Biochemist: Which surface of the target does the binder cover?

Structural biologist: Mainly one face of the N-terminal helix of SarZ, an HTH-type transcriptional regulator, along with a neighbouring patch of helices and loops. Every structure and binding outcome discussed here is a computational prediction, not a measurement.

Biochemist: The target sequence is MAKTELKILIGLHRAVNYIDRQSTKIFSEYNLTMGQFAVLEALYHKGDMTIGQVQEKILSSSGTIPLIINNLEKRGYLIRKADSKDKRRCILHITAQGQELIGQVYPRNEARIIELMTHWTDEEKEQLAILLKKFGDEMNGEKD

The starting design, a three-helix minibinder of 64 residues, is QTLEELQDELDEVLDDLEDAIDNDASDESIEEALARVYSVLFKIRIAIFFSGSEEDARDFFRRR

Co-folded model of the target and the binder:
């Protein structure tokens, strides 16, 4: 019986669930779902992307991203541009309106996430981040 | 089910799993509790991208 590993699994899911509740409250004030926020945030910080690049960045393997993109486009937060190397693909570009929206939402969400962790020392947060990164090392196939 | 309702359910099934572990329940009981956690997690993953647009989520799963 792997009691410790199961307790870690529970703790991780509780933490993510709690953080997501706080973020969703903020996003809803701007009429954004978490998925819509994720798409706009990716374009804002990483620049123009194809739909496939957005799907990979958000780790979504589903057809849900096109529905989100259609919604954001209708609301004026992003546009589709033709890919100069492959006219059959489109490049997603965040608009000035989308940049203004993310500029308001992102700092509020960041501040809330920081506030949720004020009960931990800086050392505790650094150690937790190091431990959690070990999952990523395994998933990335380890450096050789 | 709304994302908030699913998030409430997740907290409940996580509490149930923790209780089973703390009470040294059988392996079968722990496996059943864990299965319930994964069922709710699957629903949440879908709802995260369709939160506030549940009709789109249902349409997505019908289009197979």
């Amino acid at each position: 019986m792997a009691k410790t590993e199961l307790k870690i699994l529970i703790g991780l899911h509780r933490a993510v669930n709690y953080i997501d509740r706080q973020s969703t409250k903020i996003f809803s004030e701007y009429n954004l779902t978490m998925g819509q926020f994720a798409v706009l945030e990716a374009l804002y910080h990483k620049g123009d992307m194809t739909i496939g690049q957005v799907q990979e960045k958000i780790l979504s393997s589903s057809g849900t991203i096109p529905l989100i993109i259609n919604n954001l486009e209708k609301r004026g937060y992003l546009i589709r541009k033709a890919d100069s190397k492959d006219k059959r693909r489109c490049i997603l570009h965040i608009t000035a309106q989308g940049q203004e929206l993310i500029g308001q939402v992102y700092p509020r969400n960041e501040a809330r996430i920081i506030e949720l962790m004020t009960h931990w020392t800086d050392e505790e947060k650094e150690q937790l981040a190091i431990l959690l990164k070990k999952f990523g090392d395994e998933m990335n196939g380890e450096k050789d | 089910q709304t994302l908030e309702e699913l998030q409430d359910e997740l907290d409940e099934v996580l509490d149930d799993l923790e209780d089973a572990i703390d009470n040294d329940a059988s392996d079968e009981s722990i496996e059943e509790a864990l299965a319930r956690v994964y069922s709710v997690l699957f629903k949440i993953r879908i709802a995260i991208f369709f939160s506030g647009s549940e009709e789109d989520a249902r349409d997505f799963f019908r289009r197979r």

The first step makes two substitutions in the binder, p.Leu41Ala in helix 2 and p.Ser51Gly in the following loop. What happens?

Structural biologist: The result is expected to be a stronger binder, and becomes the best design so far. Leu41 rested against target His13 and Ser51 against target Thr33. Their replacements only graze those residues, while binder Val37 now meets His13. Less bulk may let the helix settle, but neither substitution can be credited alone.

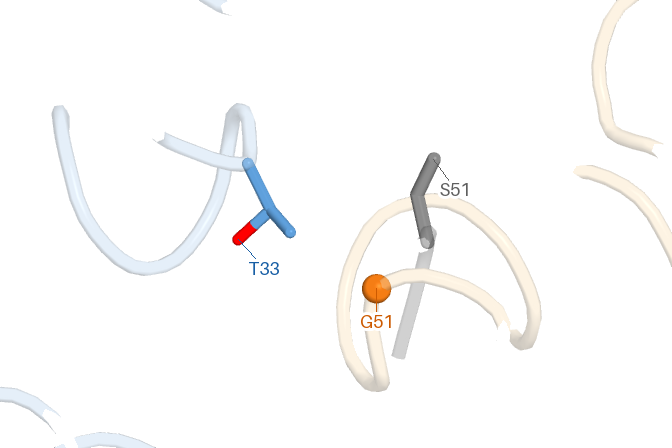
p.Ser51Gly beside target Thr33, with the old side chain gray, the new one orange and target residues blue. Dashes in these pictures mark polar contacts in a single prediction; some don't hold up in repeat predictions, and the text doesn't count them.

Biochemist: Building on that, what about p.Phe60Tyr in helix 3?

Structural biologist: The modelled interaction is about as strong, so Phe60 stays. It has no consistent partner in this design, whereas tyrosine hydrogen-bonds to the backbone of target Gly63 and lies against Thr64 and Leu67. The added contacts bring no evident gain.

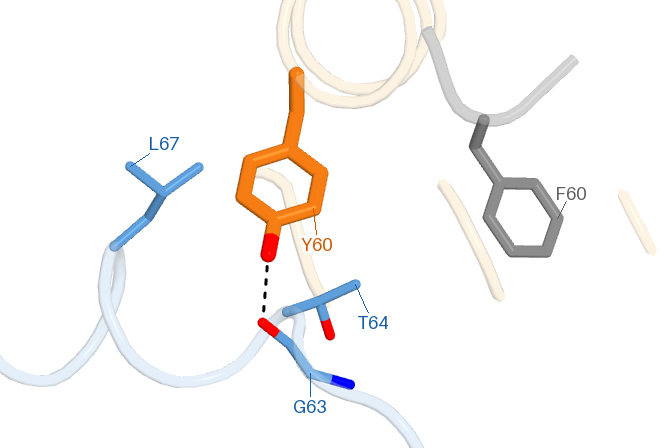
p.Phe60Tyr near target Gly63, Thr64 and Leu67, with the old binder laid onto the new pose.

Biochemist: And p.Leu14Ala in helix 1?

Structural biologist: That is expected to hurt, and leucine is kept. It spans target Ile10, His13 and Arg14, while alanine reaches only Arg14. Binder Asp11 also loses its hydrogen bond to target Asn17. A new salt bridge from binder Arg45 to target Asp20 apparently cannot repay the lost nonpolar packing.

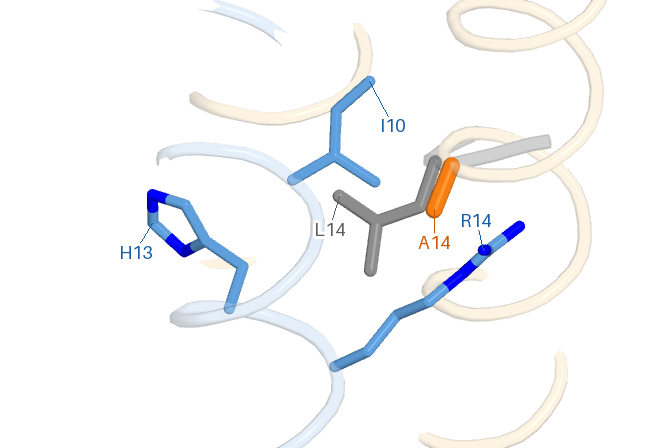
p.Leu14Ala beside target Ile10, His13 and Arg14.

Biochemist: What does p.Arg45Met do in helix 2?

Structural biologist: It performs about equally in silico and is not adopted. Neither side chain holds a steady contact here, though the pose shifts. Binder Phe49 gains a backbone hydrogen bond with target Ser60, and binder Phe50 trades target Thr64 and Leu67 for Ser61.

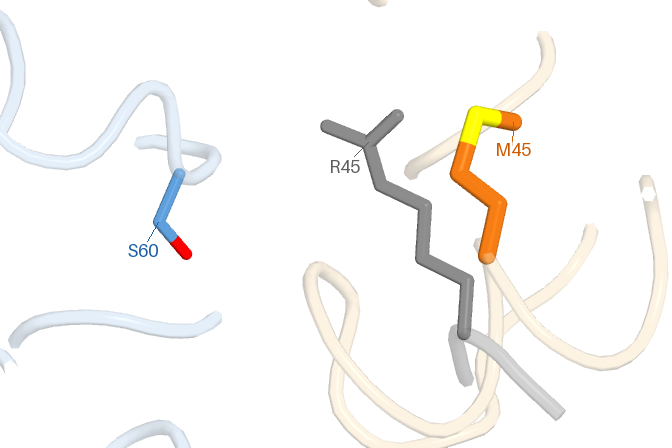
p.Arg45Met with target Ser60.

Biochemist: Next door, p.Ile44Thr?

Structural biologist: The modelled interaction gets stronger, making this the best design so far. Both side chains merely brush target Asn17, but binder Arg45 now pairs with target Asp20, and binder Ile48 reaches Asp20 and Thr24. Binder Val37 and Phe50 let go of target His13 and Leu67, respectively. The smaller, polar threonine may seat helix 2 better against this polar stretch.

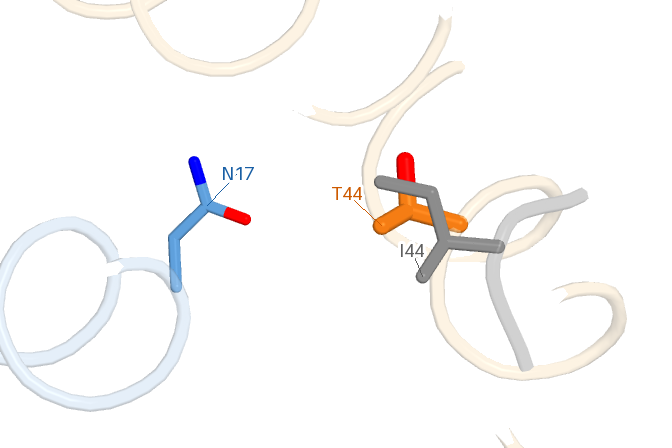
p.Ile44Thr near target Asn17.

Biochemist: With Thr44 in place, how does p.Leu10Ser in helix 1 fare?

Structural biologist: It underperforms in silico and is dropped. Serine replaces leucine's packing against target Asn17 with a hydrogen bond, but binder Gln7 and Asp11 lose their own bonds to Asn17, and binder Leu3 leaves target Thr24. Leucine's bulk probably positions its neighbours.

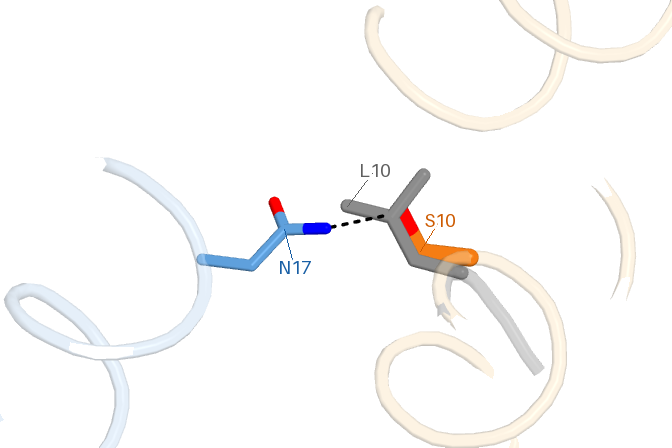
p.Leu10Ser beside target Asn17.

Biochemist: What about p.Ile48Val, late in helix 2?

Structural biologist: It is expected to help, and joins the best design so far. Valine keeps isoleucine's contacts with target Asp20, Thr24 and Met34, though not the backbone hydrogen bond to Met34. Binder Asp59 gains a backbone hydrogen bond with target Thr64. Perhaps the shorter side chain eases the fit for helix 3.

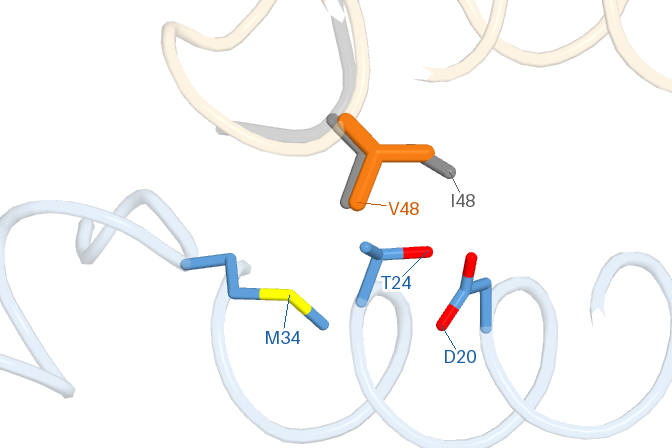
p.Ile48Val among target Asp20, Thr24 and Met34.

Biochemist: And the same exchange in helix 1, p.Ile21Val?

Structural biologist: Predicted binding is essentially unchanged, so Ile21 remains. Either residue sits against target Lys3 and Leu6, and binder Glu18 picks up target Ile10 without noticeable benefit.

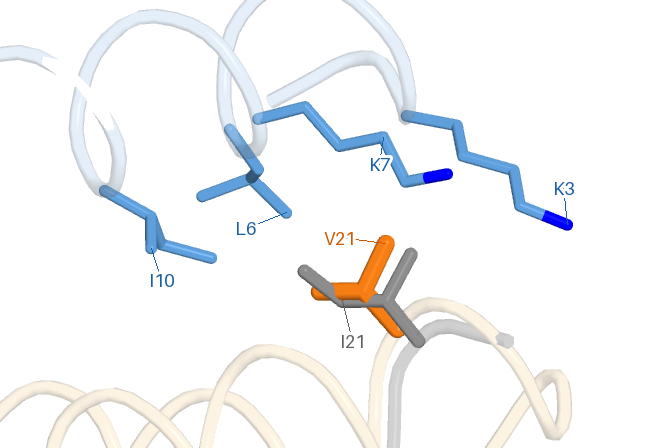
p.Ile21Val near target Lys3, Leu6, Lys7 and Ile10.

Biochemist: The next step combines p.Asp8Tyr in helix 1 with p.Ala41Glu in helix 2. How does it do?

Structural biologist: That design is less likely to bind, by the model, and both are discarded. Tyrosine gives up Asp8's salt bridge to target Arg21 and finds no steady partner. Glutamate presses against target His13, which alanine only skimmed. Helix 3 also loses its hydrogen bonds to target Thr64. Lost charge pairing, restored bulk or both could be responsible.

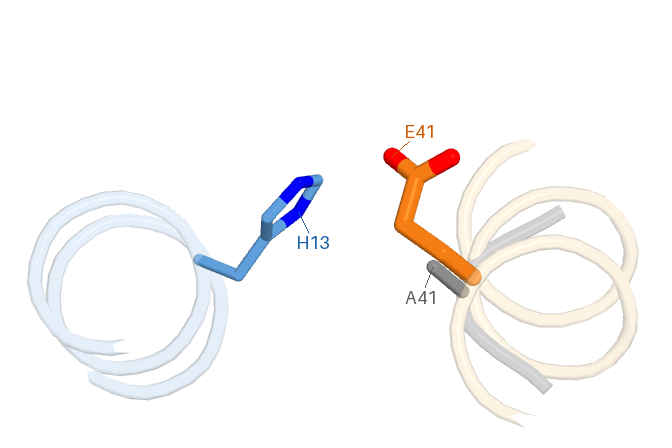
p.Ala41Glu beside target His13.

Biochemist: What of p.Gln7Arg in helix 1?

Structural biologist: It is expected to be a weaker binder, so glutamine stays. Gln7 lies along target Asn17 and Arg21, making backbone hydrogen bonds with both. Arginine keeps the Asn17 bond and adds bonds to target Thr24 and the Asp20 backbone, but puts a positive charge beside Arg21. That repulsion, with helix 3 losing its bonds to target Thr64, plausibly outweighs the gains.

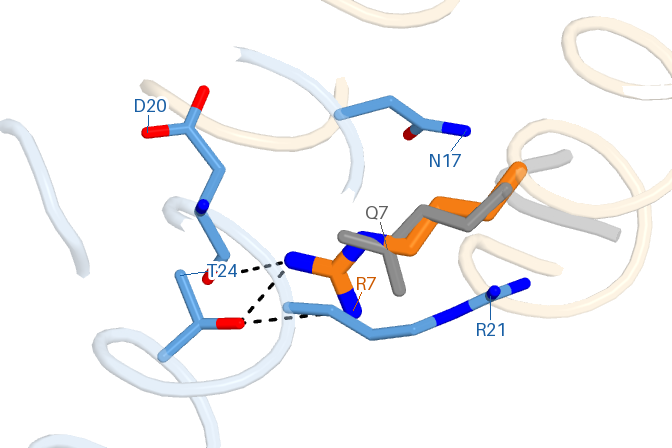
p.Gln7Arg among target Asn17, Asp20, Arg21 and Thr24.

Biochemist: And p.Arg64Gln, at the binder's C-terminus?

Structural biologist: The modelled interaction hardly changes, and arginine is retained. It leans on target Thr64, while glutamine just skims target Ser62 and Gly63. Binder Phe60 loses its backbone bond to Thr64 at no apparent cost.

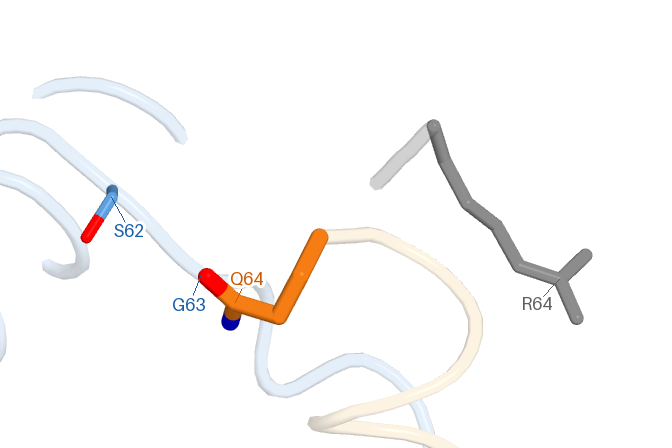
p.Arg64Gln near target Ser62 and Gly63, with the old binder laid onto the new pose.

Biochemist: How about p.Leu17Pro in helix 1?

Structural biologist: The modelled interaction gets weaker, so leucine remains. Proline still touches target Ile10, as leucine does, but lacks the amide hydrogen a helix needs and may distort it. Binder Gln7 loses its packing against target Asn17, and the bonds from helix 3 to target Thr64 disappear.

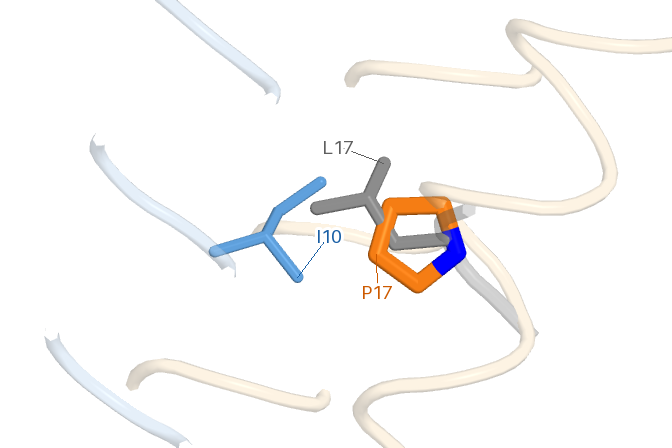
p.Leu17Pro beside target Ile10.

Biochemist: What does p.Ser29Val do in helix 2?

Structural biologist: It is expected to neither help nor hurt, and is left out. Neither residue engages the target, although binder Phe60 again loses its bond to target Thr64.

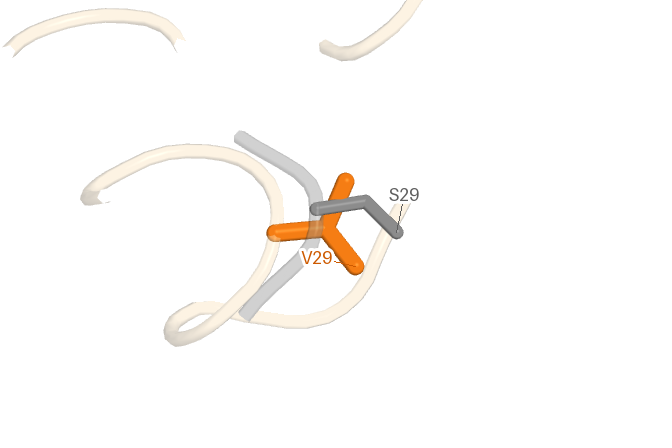
p.Ser29Val, with no target residue close enough to be drawn.

Biochemist: And p.Asp11Gln in helix 1?

Structural biologist: The design is about as likely to bind, by the model, and Asp11 stays. Aspartate hydrogen-bonds to target Asn17 and pairs with Arg21, while glutamine only grazes target Arg14 and Asn17. The contacts don't explain this tolerance, though binder Asp8 may suffice for Arg21.

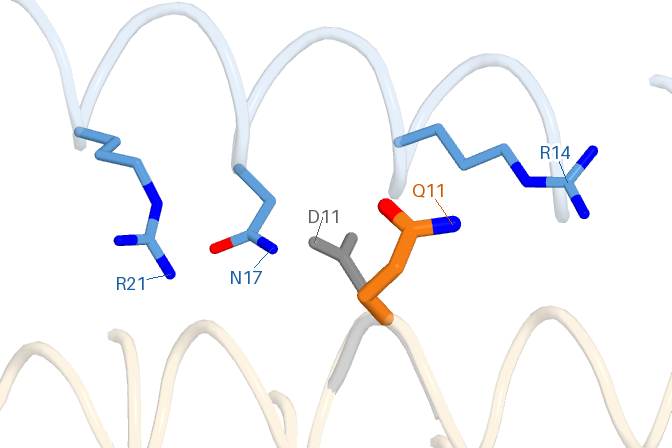
p.Asp11Gln near target Arg14, Asn17 and Arg21.

Biochemist: Back at binder position 21, p.Ile21Leu?

Structural biologist: It comes out level in silico, so isoleucine is kept. Leucine covers the same target Lys3 and Leu6, adding a backbone hydrogen bond with Lys3. This site seems to accept various branched aliphatic side chains.

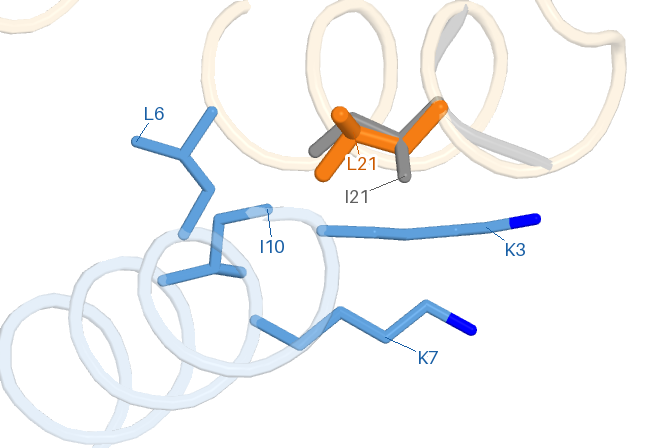
p.Ile21Leu near target Lys3, Leu6, Lys7 and Ile10.

Biochemist: What about p.Val48Ile together with p.Glu55Arg in helix 3?

Structural biologist: The pair is expected to hurt and is not carried forward. Isoleucine keeps valine's partners and regains the backbone bond to target Met34. Arg55 abandons Glu55's contact with target Leu67, and binder Asp59 loses target Thr64, Pro66 and Leu67. Isoleucine already trailed valine on its own, so arginine's share is uncertain.

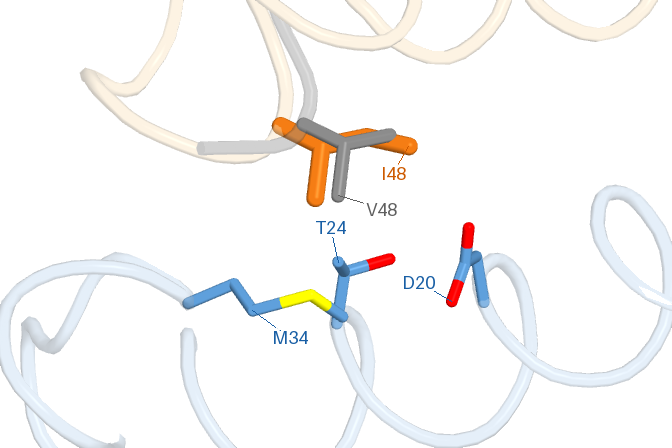
p.Val48Ile among target Asp20, Thr24 and Met34.

Biochemist: Which design is best overall?

Structural biologist: The one carrying p.Leu41Ala, p.Ile44Thr, p.Ile48Val and p.Ser51Gly. It is expected to be a far stronger binder than the start, and its interface is predicted with confidence.

Its sequence is QTLEELQDELDEVLDDLEDAIDNDASDESIEEALARVYSVAFKTRIAVFFGGSEEDARDFFRRR

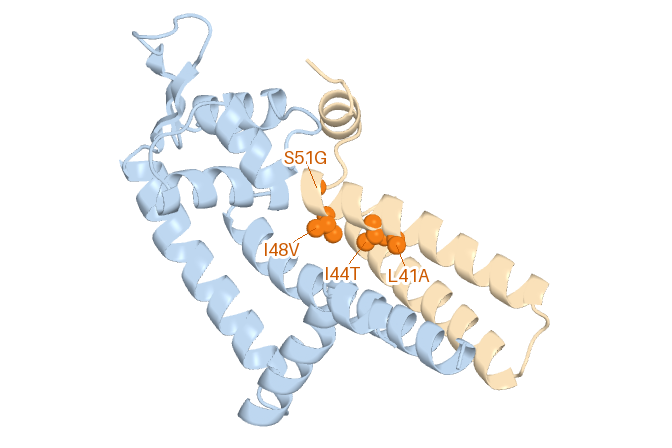
The final complex, target pale blue and binder pale orange, with side chains that differ from the start as orange spheres.

Biochemist: So what does this target want from a binder?

Structural biologist: On binder helix 1, the predictions favor leucines at 10, 14 and 17, covering the target from Ile10 to Asn17, and glutamine at 7. Position 21 takes isoleucine, valine or leucine. Binder Asp8, Asp15, Glu18, Asp22 and Asp24 pair with the target's arginines and lysines, though none is changed alone, and Asp11 appears replaceable.

On helix 2, they favor modest side chains: threonine at 44, valine at 48 and, as a pair, alanine at 41 with glycine in the loop at 51. Binder Phe49, never varied, lies against target Gly35, Ile58 and Ile68, while helix 3 covers target Thr64, Pro66 and Leu67.

They disfavor small residues at binder positions 10 and 14, proline within helix 1, and a positive charge beside target Arg21. Extra hydrogen bonds alone do not promise stronger predicted binding.